Client: The target is SixA, a putative phosphohistidine phosphatase from Imperialibacter: MVKKLLIVRHAEAGEADHGSKDIERYLTRSGQREAVHTGMYIKRHDLVPNLMVTSSAIRAFQTAQTIAEQIKYPAEEIQEDQELYDASVRIFLRIVNELDVNCQSVLFVGHNPTVSYMAELLTGETVGNMEPGSLVEIHFPMDSWKEVSQNTGKLIQYITPGQIEEDEHRPDN

The starting binder is a nanobody: QVQLQESGGGLVQAGGSLRLSCAASGSISKFAFMGWYRQAPGKQREFVAISSGRYILYAGSVKGRFTISRDNAKNTVYLQMNSLEPEDTAVYYCNVLLLFDQYWGQGTQVTVSA

The two are predicted to dock like this:
Amino acid sequence: MVKKLLIVRHAEAGEADHGSKDIERYLTRSGQREAVHTGMYIKRHDLVPNLMVTSSAIRAFQTAQTIAEQIKYPAEEIQEDQELYDASVRIFLRIVNELDVNCQSVLFVGHNPTVSYMAELLTGETVGNMEPGSLVEIHFPMDSWKEVSQNTGKLIQYITPGQIEEDEHRPDN
Amino acid sequence: QVQLQESGGGLVQAGGSLRLSCAASGSISKFAFMGWYRQAPGKQREFVAISSGRYILYAGSVKGRFTISRDNAKNTVYLQMNSLEPEDTAVYYCNVLLLFDQYWGQGTQVTVSA
């Protein structure tokens, strides 16, 4: 009965090598650590999605794959969507509206400013600029993703890798 | 501790083809990022192609002409380069990107004559 949407902003990425394009930027070491923290949080709080979808940018796919590893989601099942790289909020909403009715939970990895605008559009809540690697959890009391629209979602949480790191109890550290 | 060995470079006329290979020592996950970068004389290194499982990305300048592929049983990544142009002249580097670690090969020279 409840549809669950997780929105992740890709983790910190480096500048493109000179001569390389924006889509080719990849995560910094710090960004890789952020993605690990976010993945661990998802695992710990029983937020493992039925479906993972990511932008086609290297930094977004790396973020998704790192999260997938932490939550034991099969990497070969991660869906890439090229439209998420340059998505407007309207495009992002359409992608959500087209999700299979049997999908109960989905995680998207995308880019600012669109992921931040999408969270505010769907919930009517002020989230601000999502930090790299951060997670927004939104719940919809509905049976179909086609019903998802402005102000139909409840913001459950906004969590950053820094907050996760502060709260973690690490047995081997 | 991954060692990378590139091969397949050489001299070719414009319009020709070459196939580069890069064999990695030791076992590498099929989901590790393996790819190719290149550096032309007087220019900075630039991205060519990368793969991780079924995920593949090409630089715009090579899309449609180059094909990346892998043989995971051999821990080897390939770059099939077709319709070569003089602008493709560069040293081509194999790259493996693991969580927190990155490895580079020594490079193989590709020279495309007009």
């Amino acid at each position: 009965m409840v549809k669950k949407l997780l929105i992740v902003r890709h983790a910190e990425a480096g500048e493109a090598d000179h001569g390389s394009k924006d889509i080719e930027r990849y995560l910094t070491r710090s960004g890789q650590r952020e993605a690990v923290h976010t993945g661990m949080y998802i695992k710990r709080h029983d937020l493992v999605p039925n479906l993972m979808v990511t932008s086609s940018a290297i930094r977004a796919f790396q973020t998704a794959q790192t999260i997938a590893e932490q939550i034991k989601y099969p990497a070969e099942e991660i869906q890439e969507d090229q439209e998420l790289y340059d998505a407007s909020v309207r495009i992002f909403l359409r992608i959500v509206n087209e999700l299979d009715v049997n999908c109960q939970s989905v995680l998207f990895v995308g880019h600012n400013p669109t992921v931040s605008y999408m969270a505010e559009l769907l919930t009517g809540e002020t989230v601000g600029n999502m930090e790299p690697g951060s997670l927004v959890e939104i719940h919809f009391p509905m049976d179909s993703w086609k019903e998802v629209s402005q102000n139909t979602g409840k913001l459950i949480q906004y969590i950053t890798p820094g907050q996760i790191e502060e709260d973690e109890h690490r047995p081997d550290n | 501790q991954v060692q990378l060995q590139e091969s397949g470079g050489g001299l070719v006329q414009a319009g020709g083809s070459l196939r580069l290979s890069c064999a990695a020592s030791g076992s590498i996950s099929k989901f590790a990022f393996m790819g190719w970068y290149r550096q032309a004389p007087g220019k900075q290194r630039e991205f060519v192609a990368i793969s991780s499982g079924r995920y593949i990305l090409y630089a715009g300048s090579v899309k449609g002409r180059f094909t990346i592929s892998r043989d995971n049983a051999k821990n080897t990544v390939y770059l099939q380069m077709n319709s070569l142009e003089p602008e493709d002249t560069a040293v081509y580097y194999c790259n493996v990107l693991l969580l927190f670690d990155q490895y580079w090969g020594q490079g193989t020279q590709v020279t495309v004559s007009a």

Where do they meet?

Consultant: On a mostly helical target surface that includes Arg29, Gln32, Arg33, Ile58, Phe61, Gln62, Gln65 and Glu76, with loop residues such as Tyr26 and Ser56 and the strand residue Glu80. The nanobody uses all three CDR loops and some framework. Numbering is sequential along each chain, not an antibody scheme, and replacements are always in the binder. All structures and outcomes here are computed, not measured.

Client: How does Arg54Tyr/Phe100Tyr look for binding?

Consultant: Poor; predicted binding deteriorates sharply. In the starting binder, Arg54 in CDR2 hydrogen-bonds to the target's Glu76 backbone, while Phe100 in CDR3 lies against target Arg29, Gln32 and Arg33. The variant cannot be placed reliably, and either replacement could be responsible. The starting design remains the current lead.

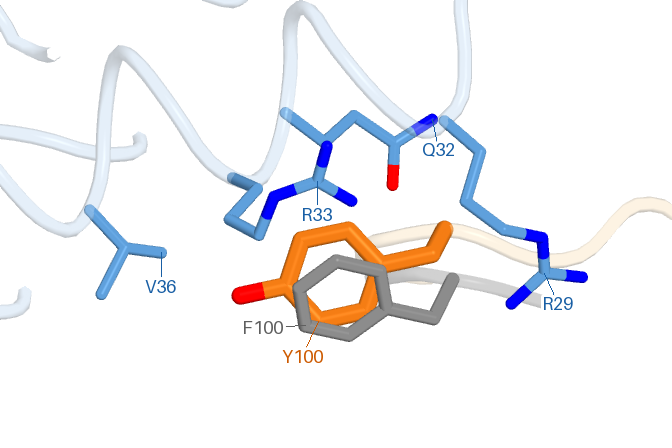
Phe100Tyr overlaid on the earlier pose near Arg29, Gln32 and Arg33, with the old side chain gray, the new one orange and target residues blue. Only one of the repeated predictions is pictured each time, with dashes for its possible hydrogen bonds; only those that persist from model to model count as bonds in the text.

Client: Where does Phe33Met stand relative to the current lead?

Consultant: Ahead in predicted binding, so it becomes the current lead. Phe33 in CDR1 touches target Phe61, Gln62 and Gln65. Methionine keeps only Gln62, while the binder's Ser52 gains contact with Phe61. A slimmer, flexible side chain may let its neighbors settle better against this helix.

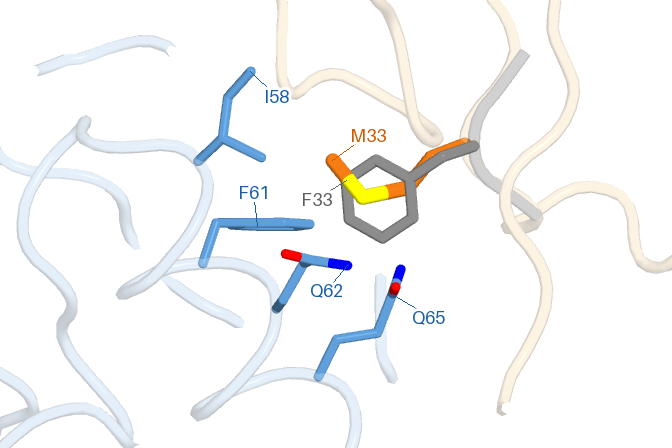
Phe33Met beside target Phe61, Gln62 and Gln65.

Client: Does Tyr55Thr reduce the binder's hold on the target?

Consultant: Yes, the predicted hold is greatly reduced. Tyr55 in CDR2 hydrogen-bonds to the target's Ser56 backbone and rests against Ser56, Phe61 and Glu80. With threonine, no dependable complex emerges. It keeps a hydroxyl, but probably lacks the reach and broad surface of the ring.

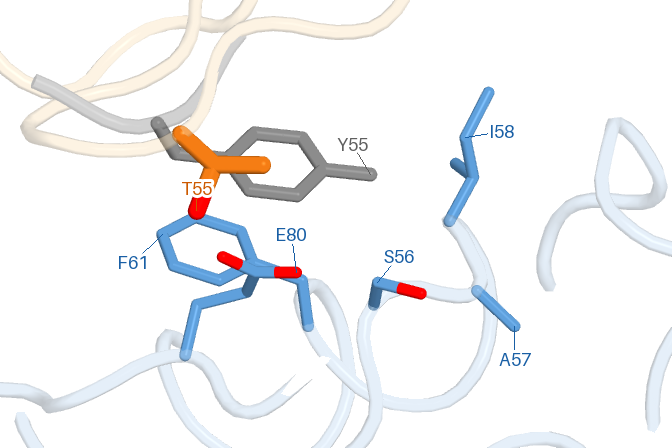
Tyr55Thr overlaid on the earlier pose near target Ser56, Phe61 and Glu80.

Client: Is Tyr55Lys/Leu98Thr a help, a hindrance, or neither?

Consultant: A major hindrance to predicted binding, with the binder's placement left uncertain. Lysine might seem suited to target Glu80, but it gives up the ring beside Phe61. Leu98 in CDR3 only grazes target Gln32, so I suspect position 55, though the pair does not isolate it.

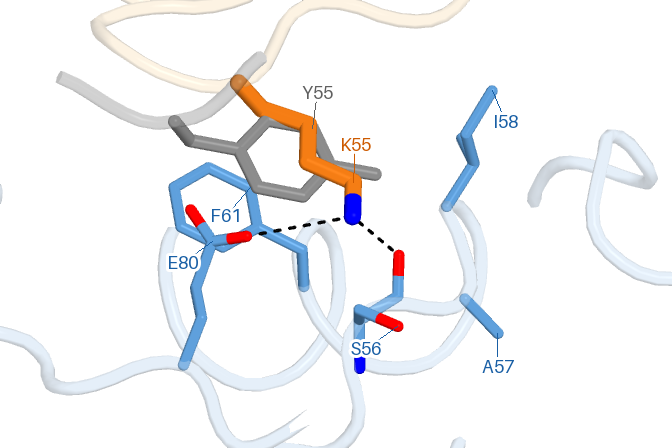
Tyr55Lys with target Ser56, Phe61 and Glu80.

Client: In which direction does Lys30Arg/Gln102Glu shift affinity?

Consultant: Upward; predicted affinity rises, and this becomes the current lead, with Met33 retained. Lys30 in CDR1 has no steady partner, whereas arginine forms a salt bridge with target Glu76. In CDR3, Glu102 keeps glutamine's hydrogen bond to target Tyr26 and also settles against that residue. Both changes make chemical sense, but neither can take the credit alone.

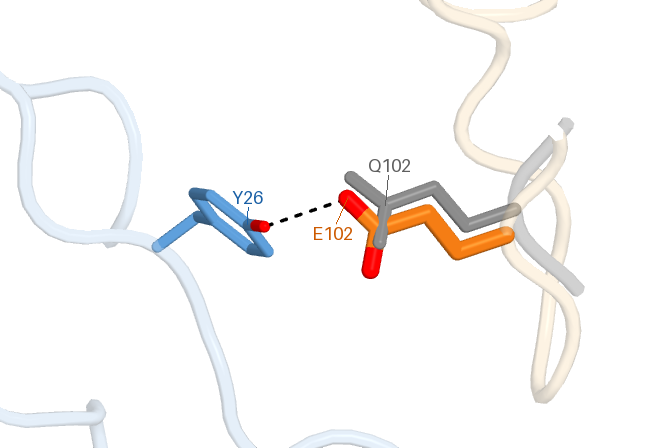
Gln102Glu beside target Tyr26.

Client: Is binding preserved, improved, or reduced following Met33Thr/Tyr55Phe?

Consultant: Greatly reduced in the prediction, which yields no trustworthy arrangement. Phenylalanine keeps the ring at 55 but lacks the hydroxyl that presumably bonds to the target's Ser56 backbone. Threonine at 33 may be too short to reach target Gln62. Since both change together, this does not show that the hydroxyl is essential.

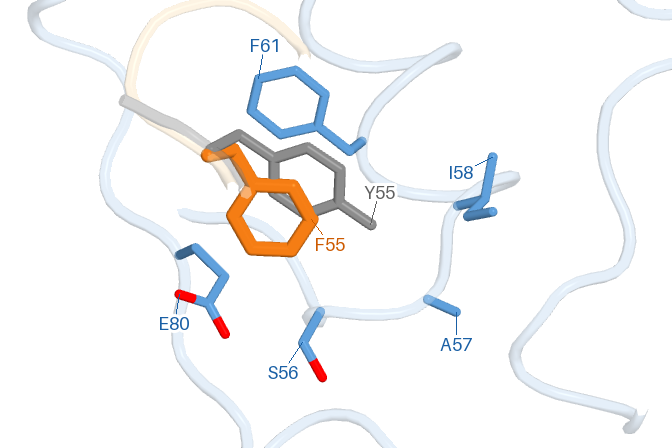
Tyr55Phe overlaid on the earlier pose near target Ser56, Phe61 and Glu80.

Client: How does Leu97Ser look?

Consultant: Poor; computed binding falls steeply. Leu97 in CDR3 sits against target Tyr26, and with serine the binder has no clear position. A small polar side chain probably cannot replace leucine's hydrophobic cover for that ring, and may also support the loop less well.

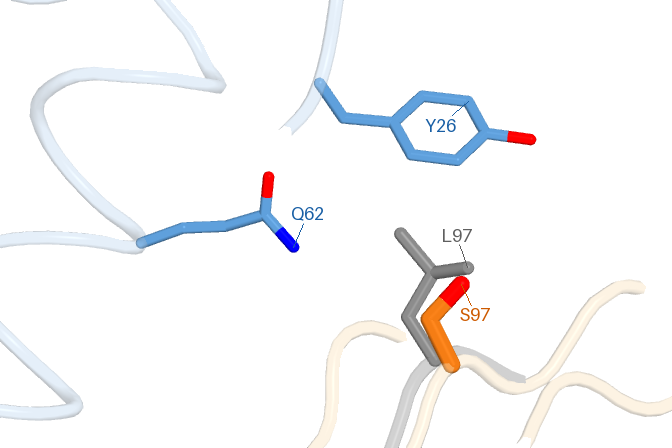
Leu97Ser overlaid on the earlier pose near target Tyr26 and Gln62.

Client: Where does Tyr55Lys/Glu102Leu stand against the current lead?

Consultant: Far behind in predicted binding. It removes the tyrosine that meets target Ser56, Phe61 and Glu80, along with the carboxylate that bonds to target Tyr26. The resulting complex is too uncertain to interpret, and the loss cannot be divided between the replacements.

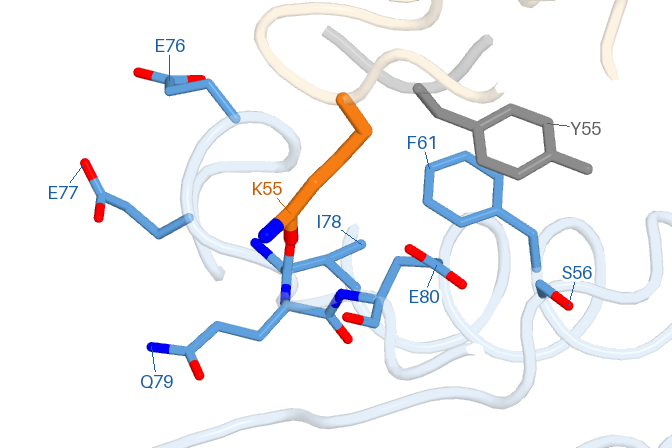
Tyr55Lys with target Ser56, Phe61, Glu76 and Glu80.

Client: Does Glu102Lys weaken the hold?

Consultant: Yes, the modelled hold is much weaker. Lysine still touches and hydrogen-bonds to target Tyr26, but nearby the binder's Leu97 loses Tyr26, and its Leu99 trades close packing with target Gln32 for a backbone hydrogen bond. Binder Met33 gains target Phe61. The charge reversal may unsettle CDR3, although the contacts do not fully explain so large a drop.

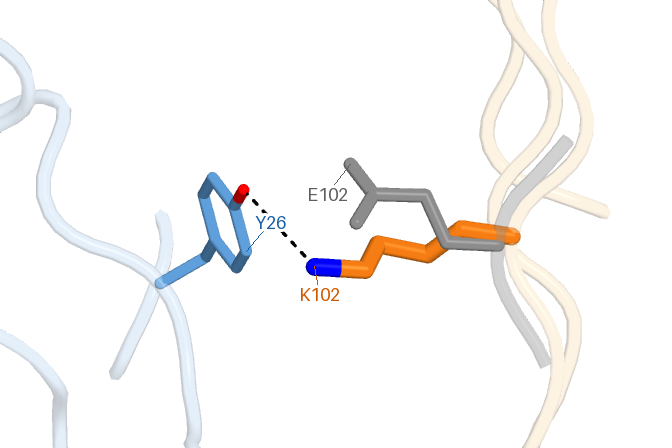
Glu102Lys beside target Tyr26.

Client: What is your verdict on Arg54Asn/Glu102Leu?

Consultant: A serious hindrance, as predicted. Asn54 loses the hydrogen bond to the target's Glu76 backbone and hardly reaches that residue, while Leu102 only brushes target Tyr26. The binder's Tyr37 and Ile50 now meet Tyr26, but its Leu57, Leu97 and Leu99 lose contact with target Ile23, Tyr26 and Gln32, respectively. The interface seems to rearrange without compensating, and either replacement could contribute.

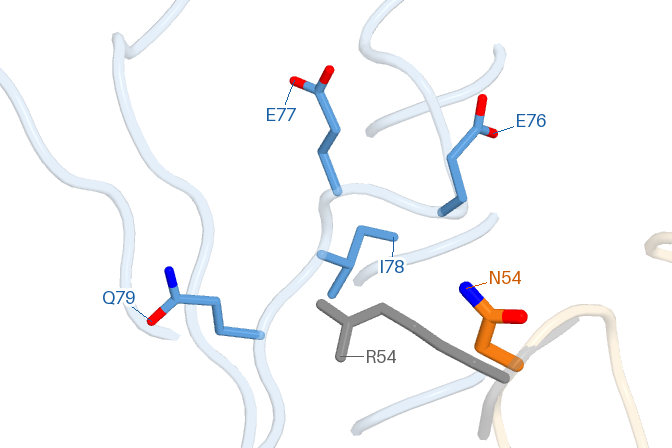
Arg54Asn near target Glu76 and Glu77.

Client: Which way does Leu98Ser/Phe100Leu move affinity?

Consultant: Downward; expected affinity drops a long way, and no convincing binding geometry remains. Leu98 has little contact to lose. Phe100, however, lies along target Arg29, Gln32 and Arg33, and its backbone hydrogen-bonds to Arg29 and Gln32. Losing that ring is the likelier cause, though this pair cannot establish it.

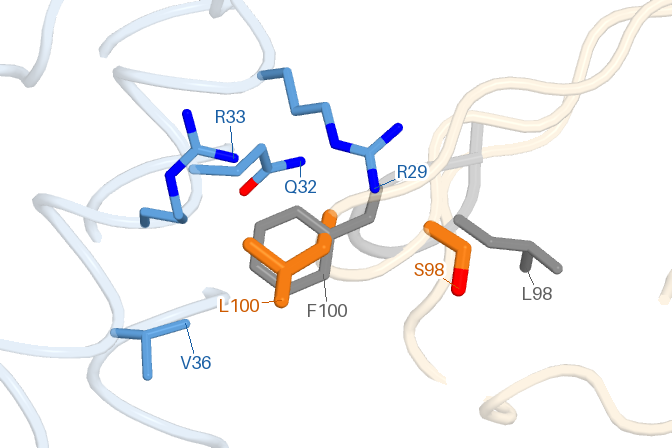
Phe100Leu and Leu98Ser with target Arg29, Gln32, Arg33 and Val36.

Client: Does Tyr55Val preserve, improve, or reduce binding?

Consultant: It reduces predicted binding severely, leaving the docking unresolved. Valine is hydrophobic, but short and branched, with no side-chain group to bond to the target's Ser56 backbone. Like threonine, it probably cannot span the space between target Phe61 and Glu80.

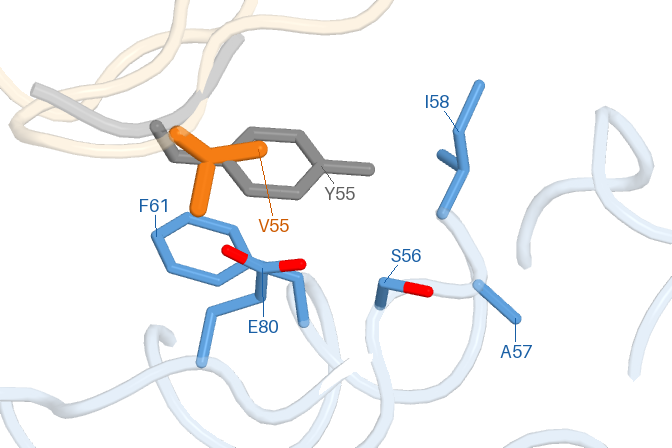
Tyr55Val overlaid on the earlier pose near target Ser56, Phe61 and Glu80.

Client: How does Phe31Asn look for binding?

Consultant: Poor; predicted binding is far weaker, with no settled placement. Phe31 in CDR1 covers target Ala75 and Glu76, and its backbone hydrogen-bonds to target Gln65. Asparagine could make the same backbone bond in principle, so the missing ring probably matters, either as contact surface or as a brace for the loop.

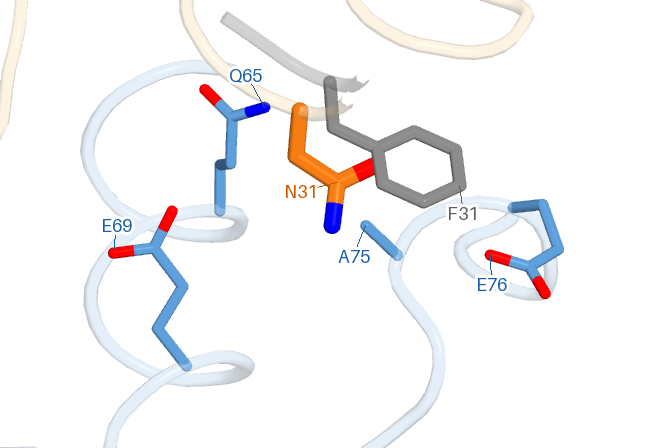
Phe31Asn with target Gln65, Ala75 and Glu76.

Client: Where does Tyr55Glu stand?

Consultant: Far behind the current lead in modelled binding, without a reliable complex. Glutamate removes the ring beside target Phe61 and would bring negative charge toward target Glu80. Repulsion may contribute, but neutral threonine and valine also fare badly, so losing tyrosine's shape and hydrogen bond is the more general explanation.

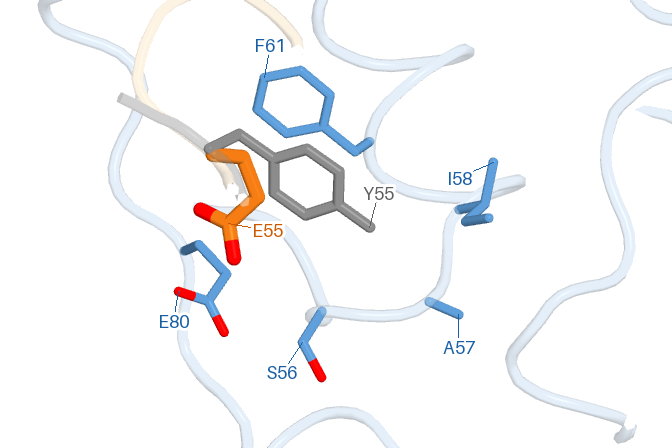
Tyr55Glu overlaid on the earlier pose near target Ser56, Phe61 and Glu80.

Client: Does Phe100Ile loosen the hold?

Consultant: Yes, the predicted hold is much looser, and the binder's position becomes doubtful. Isoleucine stays hydrophobic but lacks a flat aromatic face, which suits the long side chains and guanidinium groups of target Arg29 and Arg33. Branching near the backbone might also disturb the loop's hydrogen bonds.

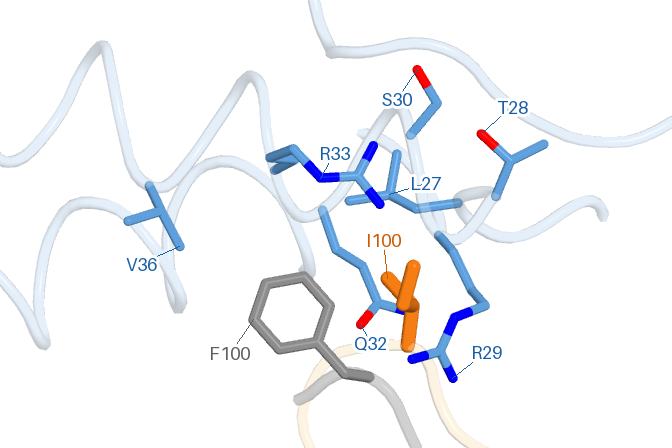
Phe100Ile overlaid on the earlier pose near target Arg29, Gln32 and Arg33.

Client: Does Phe100Val/Glu102Met help, hinder, or neither?

Consultant: It hinders predicted binding heavily. Val100 shifts to target Leu27, Thr28 and Arg29, giving up the backbone hydrogen bonds. Met102 touches target Tyr26 without hydrogen-bonding. The binder gains contacts, including a salt bridge from its Asp101 to target Arg29, but its Phe47 leaves target Ile58 and its Leu99 leaves target Val36. This suggests a displaced fit, attributable to neither replacement alone.

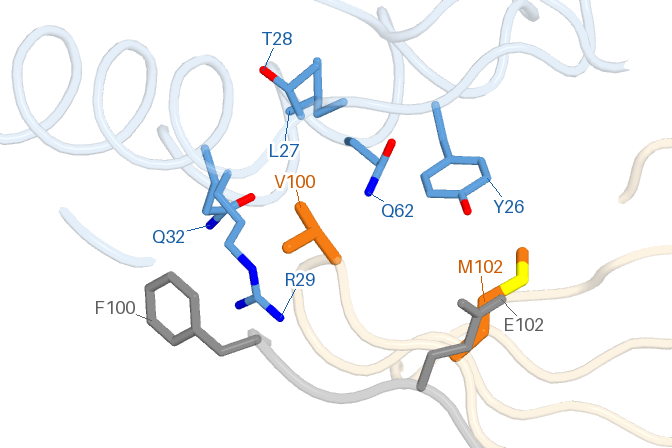
Phe100Val and Glu102Met, with the old binder overlaid on the new pose, near target Tyr26, Leu27, Thr28 and Arg29.

Client: In which direction does Glu102Leu alone shift affinity?

Consultant: Downward; predicted affinity drops sharply. Leucine cannot hydrogen-bond to target Tyr26 and scarcely meets it, while binder Leu99 loses target Gln32. New bonds from binder Tyr37 to Tyr26 and binder Asp101 to target Arg29 apparently do not compensate. This replacement could therefore account for much of the loss in the earlier pairs containing it.

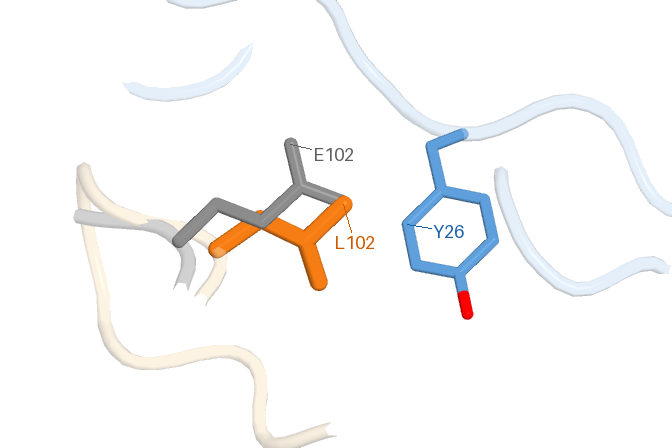
Glu102Leu beside target Tyr26.

Client: Is binding preserved, improved, or reduced with Phe100Leu alone?

Consultant: Strongly reduced in the prediction, again with no credible placement against target Arg29, Gln32 and Arg33. The earlier pair thus does not need Leu98Ser to explain its loss. Leucine lacks isoleucine's branching near the backbone yet also fares badly, which points to the missing ring as the shared cause.

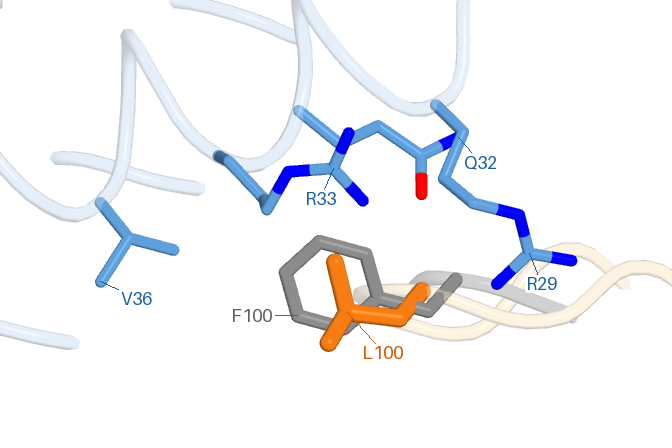
Phe100Leu with target Arg29, Gln32, Arg33 and Val36.

Client: Which design is best overall?

Consultant: Lys30Arg/Phe33Met/Gln102Glu, which has a confidently modelled interface and far better predicted binding than the start. Its sequence is: QVQLQESGGGLVQAGGSLRLSCAASGSISRFAMMGWYRQAPGKQREFVAISSGRYILYAGSVKGRFTISRDNAKNTVYLQMNSLEPEDTAVYYCNVLLLFDEYWGQGTQVTVSA

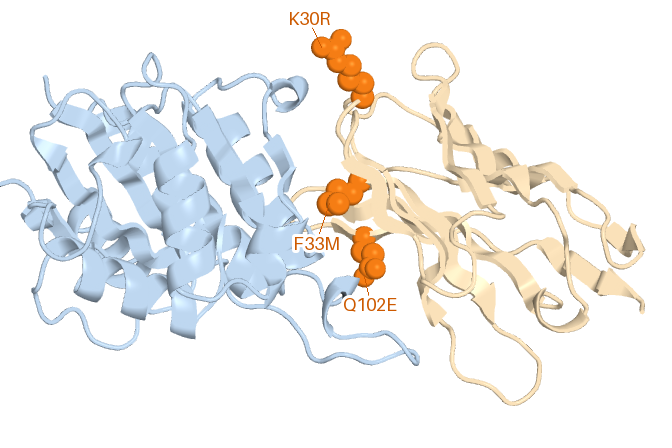
The final complex, with the target pale blue, the binder pale orange and side chains that differ from the start as orange spheres.

Client: What does this target want from a binder?

Consultant: The predictions favor aromatic side chains at three binder positions: Phe31 against target Ala75 and Glu76, Tyr55 against Phe61 and Glu80 with a hydrogen bond to Ser56, and Phe100 along Arg29, Gln32 and Arg33. Around target Tyr26, they favor hydrophobic Leu97 and hydrogen-bonding Glu102. They also favor flexible Met33 over phenylalanine beside target Gln62, and Arg30 paired with target Glu76, although Arg30's benefit is seen only together with Glu102.

The binder's Phe47, Ile50 and Leu57 cover target Ile58, and its Leu99 meets Val36, but these are untested. Binder Arg54 is replaced only in pairs, so keeping it is a precaution.

The predictions argue against non-aromatic replacements at 31, 55 and 100, serine at 97, and lysine or leucine at 102. New contacts elsewhere do not make up for disturbing these positions in any design here.